A methionine on one of the target's helices marks this binding site, with a lysine and a glutamate close by and a strand running alongside. The target is an Lrp/AsnC family leucine-responsive transcriptional regulator from Motilibacter peucedani, and the binder is a helical minibinder of 78 residues. All structures and binding effects described here are computed predictions, not measurements.

Target sequence: MTCTVPVVPTNPRLTLDRTDGLIVECLQRDARMSIADLARTVSLSSSATAERLRRLLEAGVITGYSAVLSPESLGYQITAFVRVAYPSGTYKPFHDLLDSTPEIVEAHHVTGNECFIVKTLARSMKDLERITGRLATLGSITTHVVYSSPLPRRNLAPAAE

Starting binder: DPYDRLKDEVLEEADEVSARNPAAEMTLPRLVNAFLNLYHARAWARRQGIATPASLRRIEAELDALYRQIMAAVERGR

This is the structural model for those sequences.
């Protein structure tokens, strides 16, 4: 199996070595890990670890840091995926709707007969209808309410070589 | 449009049941979602002028049946 992931490498064609892999693994588990603790974990000096981290940030391998929040703790009782069959034309109205609807947390332009898939949070079924009703002005929609999430998110590993 | 009123009613009743019975089974959210999907399909087809009268009657019959199922589930949750 070849390592060349499609073709568009992390820029500039950055190849992650084993130590880079360990660094990103650690930081995905605990982004608040100190340079000293990270260095001990990957068996490097603090300065060498800091240099590797700087390079990963500059190359865009690490795109940022953020807190991970519980939607339920913020008052969102519902998660739903909405498929929008968007008629031909410009996508500006869809982009404008995304910009004005903070409850929509993901949107993807996809292949097939649904042009977009949107992930949204909502406080109630009435709140969900308010959000999906806005999408329904742009296209034919189908909403899938999430009952449970057996795998909400997994940390990333470099693609196998 | 009579289905706008039904939509508002099913949303209000479902939210009230959920507030009283937070551990309620998922039957009601499932039925309300199915109703909303058909409600939006009907609204889209009418706005675009692409539905036949027969296809609209079929959707409306299914909306009516879902409404009855929803109201029965609301009664059980009271």
């Amino acid at each position: 199996m070849t390592c060349t992931v499609p073709v568009v490498p992390t820029n500039p064609r950055l190849t992650l070595d084993r130590t880079d892999g360990l660094i990103v693994e650690c930081l995905q588990r605990d982004a608040r890990m100190s340079i000293a603790d990270l260095a001990r974990t990957v068996s490097l000096s603090s300065s060498a670890t800091a240099e590797r981290l700087r390079r990963l940030l500059e190359a865009g391998v690490i795109t940022g840091y953020s807190a991970v929040l519980s939607p339920e703790s913020l008052g969102y009782q519902i998660t739903a995926f909405v498929r929008v069959a968007y008629p031909s034309g410009t996508y500006k109205p869809f982009h404008d709707l995304l910009d004005s609807t903070p409850e929509i947390v993901e949107a993807h332009h996809v292949t097939g007969n649904e042009c977009f898939i949107v992930k949204t949070l909502a406080r109630s079924m009435k709140d969900l209808e308010r959000i999906t009703g806005r999408l329904a002005t742009l296209g034919s929609i189908t909403t899938h309410v999430v009952y449970s999430s057996p795998l909400p998110r997994r940390n990333l590993a470099p693609a196998a070589e | 449009d009579p289905y706008d009123r039904l939509k508002d009613e099913v949303l209000e009743e479902a939210d009230e049941v959920s507030a009283r019975n937070p551990a309620a089974e998922m039957t009601l959210p499932r039925l309300v979602n199915a109703f909303l999907n058909l409600y939006h399909a009907r609204a889209w087809a009418r706005r675009q002028g692409i539905a036949t009268p027969a296809s609209l009657r079929r959707i409306e019959a299914e909306l009516d049946a879902l409404y009855r199922q929803i109201m029965a589930a609301v009664e059980r949750g009271r």

At the start, the binder's first helix meets the target's Met125, Lys126 and Glu129, while its second helix follows the target strand around Thr143. Each candidate is an edit of the running best, initially the starting binder, and is compared with it.

## Candidate 1

Q: The binder's Glu25, in the second helix, has no lasting contact with the target. What does Glu25Phe do?

A: Predicted affinity rises, and this becomes the running best. Phe25 only grazes the target's Gln77 and Ile78. Elsewhere, binder Asp15 gains contact with target Met125, while binder Met26 leaves target Tyr147. An uncharged, hydrophobic side chain may suit this edge better than glutamate.

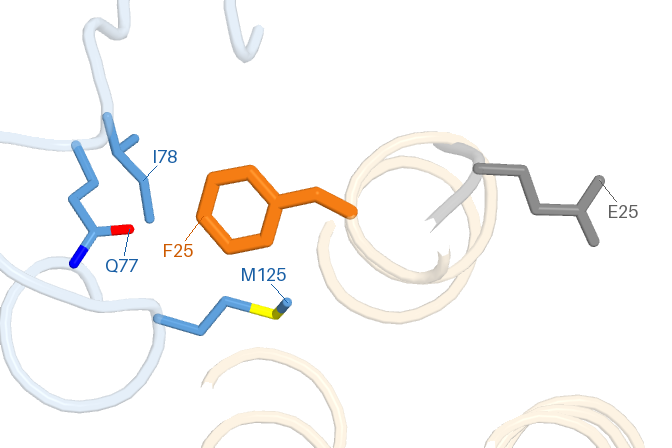
Glu25Phe is shown with the old binder laid onto the new pose, the old side chain gray, the new one orange, and target Gln77, Ile78 and Met125 blue. Each close-up shows one of several predicted models, with close polar atoms joined by dashes; the text goes by what most predictions agree on, which may be fewer bonds.

## Candidate 2

Q: In the binder's first helix, Asp15 touches target Met125 and hydrogen-bonds to target Ser124 and the backbone of Met125 and Lys126. How does Asp15Met fare?

A: It underperforms badly in silico. No reliable pose emerges, so the new contacts are unknown. Methionine cannot reproduce a carboxylate's hydrogen bonds, which is the likely cost.

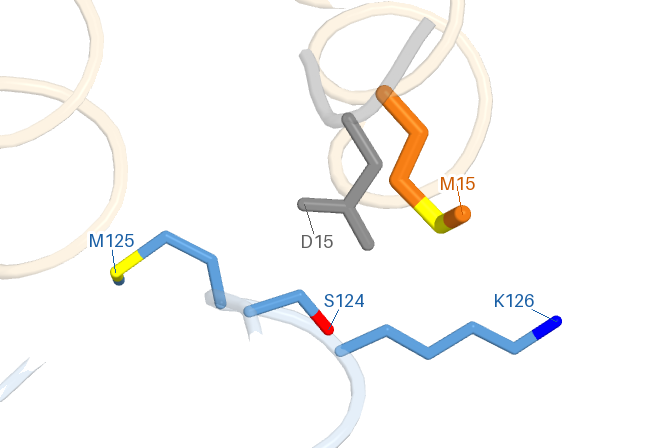
Asp15Met appears beside target Ser124, Met125 and Lys126.

## Candidate 3

Q: The binder's Phe25 brushes target Gln77 and Ile78. What follows from Phe25Met?

A: The edit is expected to enhance affinity and is carried forward. Met25 keeps the position hydrophobic but holds no stable contact with the target, so the contacts do not explain the gain.

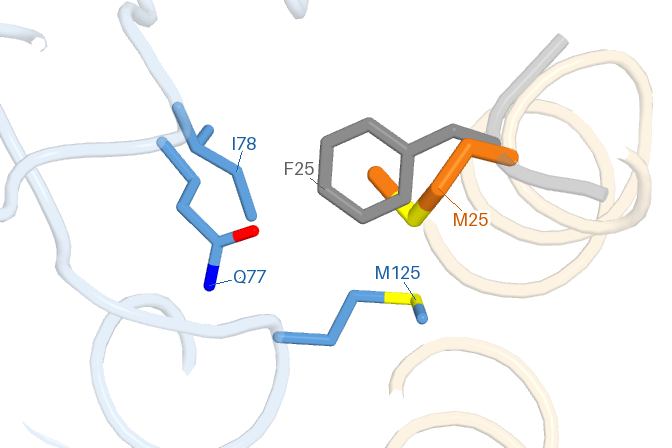
Phe25Met is drawn with target Gln77, Ile78 and Met125.

## Candidate 4

Q: Leu56, in the binder's third helix, makes no persistent contact with the target. Does Leu56Asp matter?

A: It outperforms the running best in silico, and Asp56 is kept alongside Met25. The aspartate does not engage the target either. It adds a negative charge, but nothing at the interface accounts for the result.

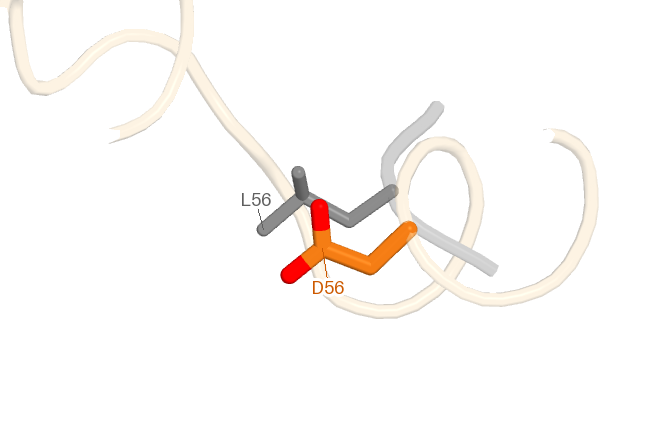
Leu56Asp is shown with no target residue near enough to draw.

## Candidate 5

Q: Asn33, in the binder's second helix, hydrogen-bonds to the backbone of target Thr143 and rests against Thr143 and Val145. What happens with Asn33Asp?

A: Predicted affinity falls sharply. Asp33 touches the same residues but loses the hydrogen bond. The two side chains are nearly identical in shape, yet only asparagine has an amide to donate a hydrogen bond, which the target's strand probably needs here.

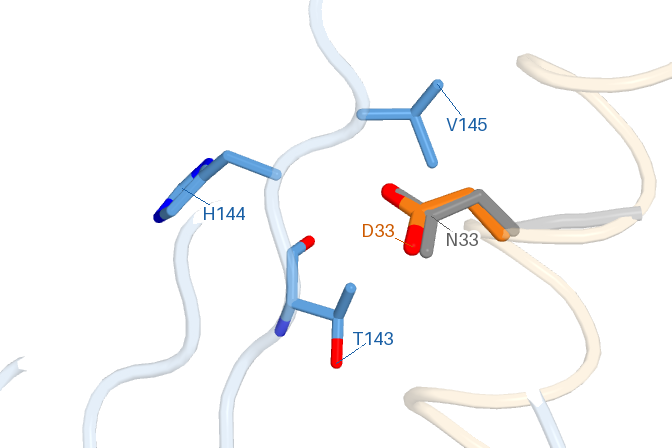
Asn33Asp is seen next to target Thr143, His144 and Val145.

## Candidate 6

Q: Leu11, in the binder's first helix, lies against target Met125, Lys126 and Glu129. What is the effect of Leu11Arg?

A: The edit is expected to hurt greatly, and the complex cannot be modelled with confidence. Arginine could in principle pair with target Glu129, but a long, charged side chain seems a poor substitute for leucine's compact hydrophobic surface.

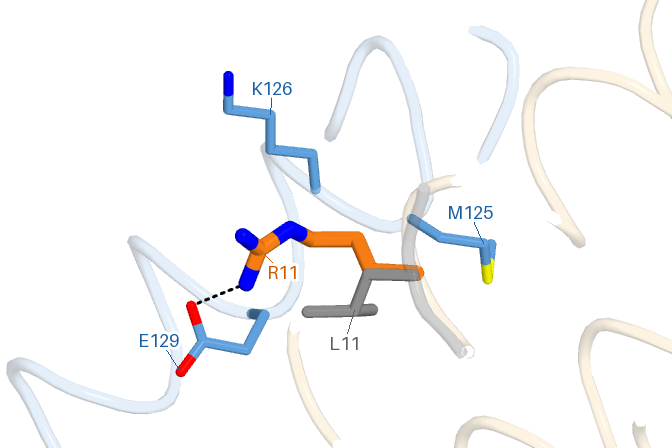
Leu11Arg is pictured with target Met125, Lys126 and Glu129.

## Candidate 7

Q: Leu11Gly removes the binder side chain that meets target Met125, Lys126 and Glu129. How does that compare?

A: It underperforms in silico. Gly11 hardly reaches target Met125 and Lys126. Binder Leu28 gains contact with Met125, but target Glu129 loses its hydrogen bond from binder His40 and now has the like-charged binder Asp8 nearby. Lost packing probably contributes, as may glycine's tendency to loosen helices.

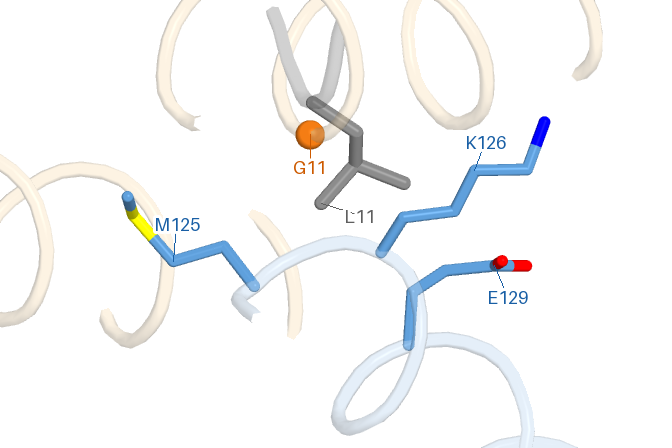
Leu11Gly is displayed alongside target Met125, Lys126 and Glu129.

## Candidate 8

Q: The binder's Asp15 nestles against target Ser124 and Met125, hydrogen-bonding to the serine and the backbone of Met125 and Lys126. What does Asp15Lys bring?

A: It is expected to reduce affinity severely, and it yields no trustworthy pose. Target Met125 begins a helix, where exposed backbone NH groups generally welcome a negative charge. Aspartate plausibly caps that helix, which lysine cannot do.

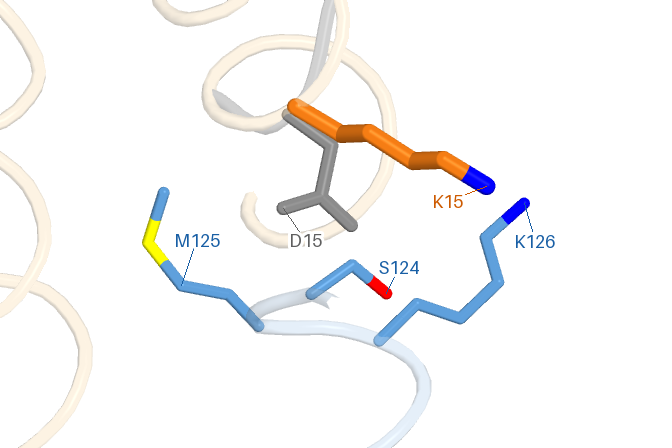
The Asp15Lys variant is laid onto the earlier design's pose, near target Ser124, Met125 and Lys126.

## Candidate 9

Q: Trp44, in the binder's second helix, covers target Pro87, Leu138, Gly139 and Ser140. How does Trp44Lys turn out?

A: Predicted affinity falls steeply. Lys44 retains only the Ser140 contact. Binder Leu28 picks up target Met125, but binder Asn37 leaves target Thr142, and binder His40 loses its hydrogen bond to target Glu129. A thin, charged chain apparently cannot replace the broad ring on this patch.

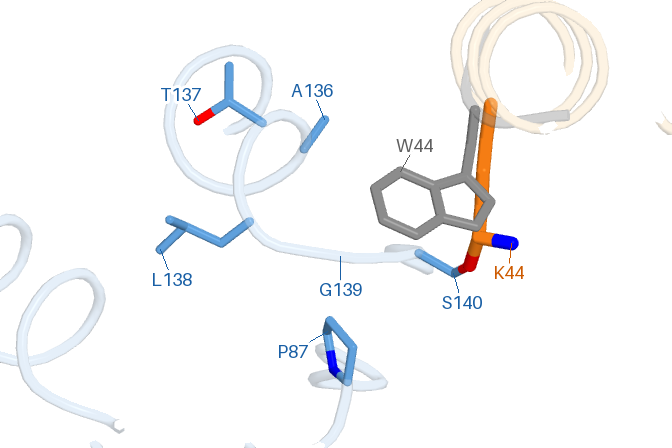
Trp44Lys is shown among target residues including Pro87, Leu138, Gly139 and Ser140.

## Candidate 10

Q: Pro29, in the binder's second helix, makes only glancing contact with target Met125 and Val145. What comes of Pro29Leu?

A: Predicted affinity rises greatly, making this the running best. Leu29 settles against target Ile78, Met125 and Val145. Binder Met25 now engages target Gln77 and Ile78, and binder Met26 regains target Tyr147, although binder Asp15 loses its hydrogen bond to target Ser124. Leucine likely fills hydrophobic space that proline left open, helping its neighbours sit closer.

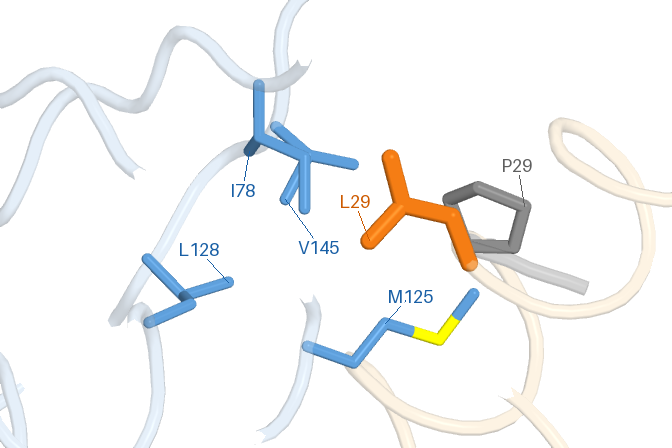
Pro29Leu appears with target Ile78, Met125, Leu128 and Val145.

## Candidate 11

Q: The binder's Met25 now leans on target Gln77 and Ile78. What does Met25Pro change?

A: The candidate underperforms by a wide margin in silico. Pro25 has no lasting target contact. Binder Asp15 recovers its bond to target Ser124, but binder Ala14, Leu29 and Asn33 lose their packing against target Met125, Ile78 and Thr143, respectively. Such scattered losses suggest that proline, besides removing a long hydrophobic side chain, alters how the helix sits.

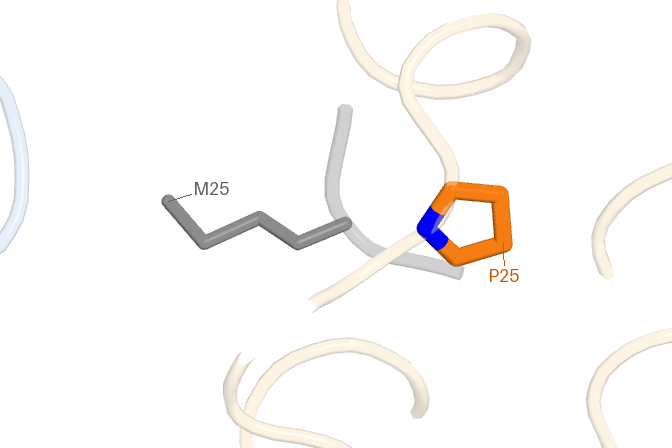
Met25Pro is shown with the old binder laid onto the new pose and no target residue close enough to draw.

## Candidate 12

Q: Arg30, in the binder's second helix, lies along target Tyr147. How does Arg30Leu perform?

A: Predicted affinity stays about level, and Arg30 remains. Leu30 meets the same tyrosine, which suggests that this contact does not depend on arginine's charge.

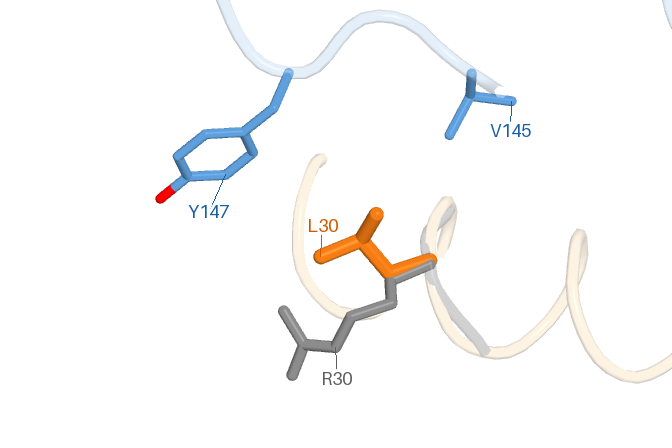
Arg30Leu is drawn beside target Val145 and Tyr147.

## Candidate 13

Q: The binder's Asp15 touches target Ser124 and Met125 and hydrogen-bonds to the backbone of Met125 and Lys126. What about Asp15Glu?

A: This edit is expected to hurt. Glu15 bonds to target Ser124 and the Lys126 backbone and touches Lys126, but gives up the Met125 backbone bond. Binder Met25 gains contact with target Met125. Keeping the carboxylate may explain why the setback is smaller than with methionine or lysine, while the extra carbon seems to misalign the helix cap.

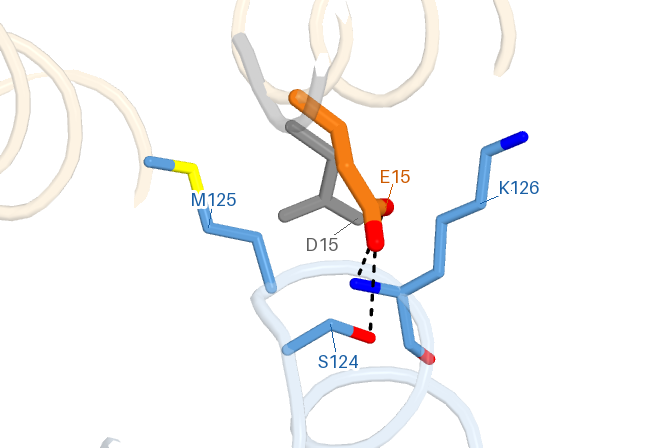
Asp15Glu is pictured near target Ser124, Met125 and Lys126.

## Candidate 14

Q: The binder's Arg30 has target Tyr147 as its partner. Where does Arg30Met lead?

A: It roughly ties the running best in silico and is not adopted. Met30 also rests on the tyrosine. Arginine, leucine and methionine all offer a stretch of nonpolar carbon, which may be all this contact uses.

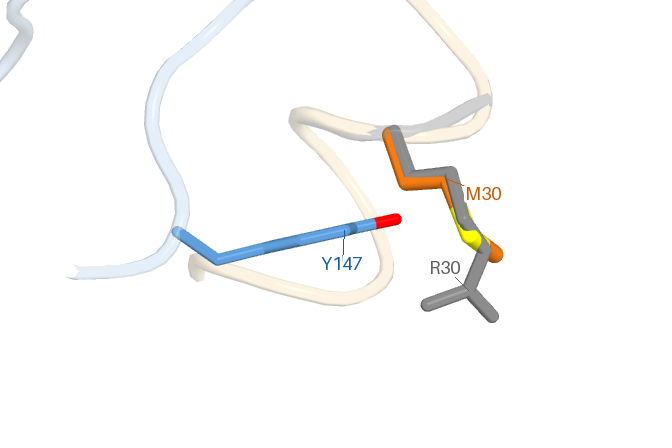
Arg30Met is shown with target Tyr147.

## Candidate 15

Q: Met26, in the binder's second helix, also sits against target Tyr147. What results from Met26Leu?

A: Little change in affinity is expected, so Met26 stays. Leu26 only skims the tyrosine, while binder Met25 trades target Gln77 for target Met125. Close contact between this position and Tyr147 appears to add little, unless that shift compensates.

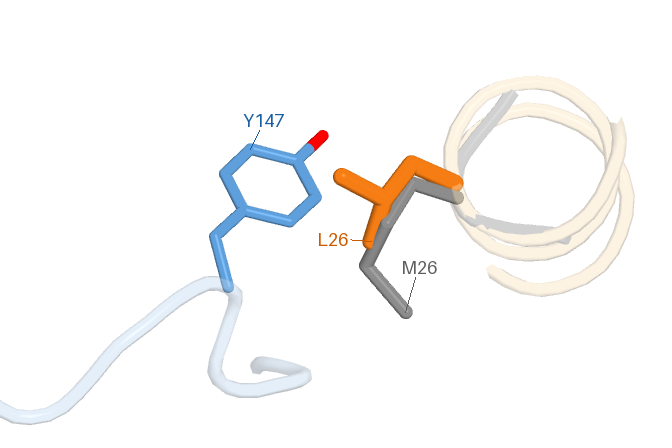
Met26Leu is seen beside target Tyr147.

## Candidate 16

Q: Leu28, in the binder's second helix, lightly brushes target Met125. How does Leu28Gly do?

A: Predicted affinity is essentially unchanged, and the running best stands. Gly28 keeps a faint contact with Met125, so the leucine side chain probably contributes little to this interface.

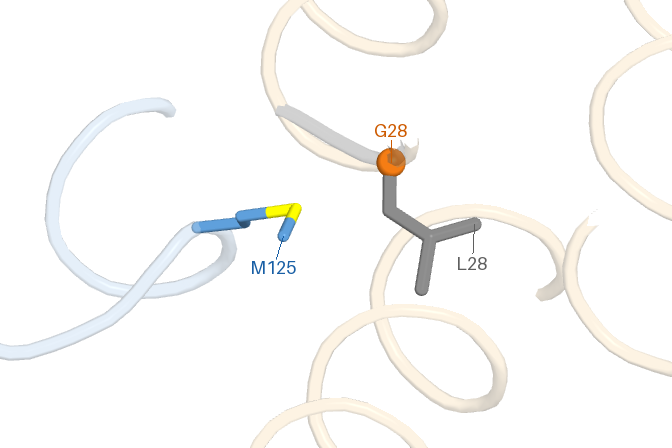
Leu28Gly is displayed with target Met125.

## Candidate 17

Q: The binder's Leu11 still contacts target Met125, Lys126 and Glu129. What does Leu11Lys do?

A: It is expected to reduce affinity. Lys11 touches target Lys126 and Glu129 and forms a salt bridge with the latter, but loses Met125. Binder Glu12 gains packing against Lys126, while binder His40 loses its hydrogen bond to Glu129. Taken with arginine and glycine, this suggests that leucine's hydrophobic fit is worth more here than an added charge pair.

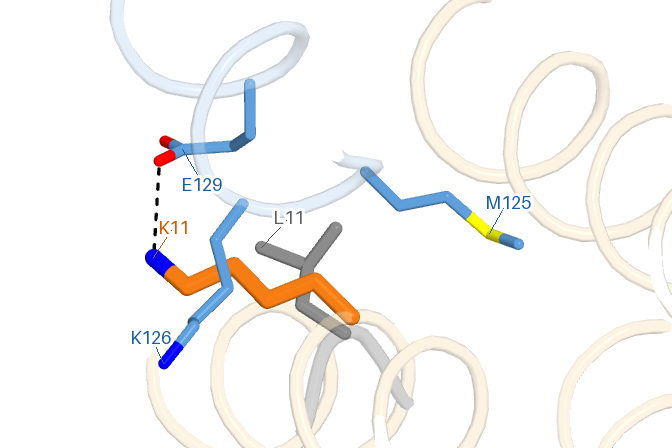
Leu11Lys appears next to target Met125, Lys126 and Glu129.

## The overall best

Candidate 10 is the overall best. It carries Glu25Met+Pro29Leu+Leu56Asp and far outperforms the starting binder in silico, with a confidently predicted interface.

Final binder: DPYDRLKDEVLEEADEVSARNPAAMMTLLRLVNAFLNLYHARAWARRQGIATPASDRRIEAELDALYRQIMAAVERGR

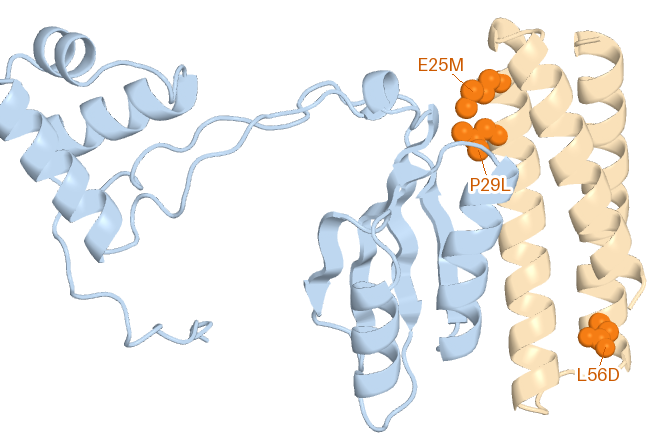
The whole final complex is shown with the target pale blue, the binder pale orange, and side chains that differ from the start as orange spheres.

## What this target wants

The predictions favor hydrophobic side chains around target Met125: leucine at binder position 11, and leucine at 29, where it also reaches target Ile78 and Val145. Methionine is the best residue tried at binder position 25, and the broad ring of binder Trp44 suits the patch around target Pro87 and Gly139.

They also favor precise polar partners for the target's backbone: binder Asp15 at the start of the Met125 helix, and the amide of binder Asn33 at Thr143. Binder Asn37, His40 and Arg47 add modelled hydrogen bonds, and Lys7 and Glu12 add salt bridges, though none of these is tested by an edit. Binder positions 26, 28 and 30 tolerate the replacements tried, and Asp56 is favored for no evident reason.

On the binder, the predictions argue against a positive charge or glycine at 11, proline at 25 or 29, aspartate at 33, lysine at 44, and replacing Asp15, even with glutamate.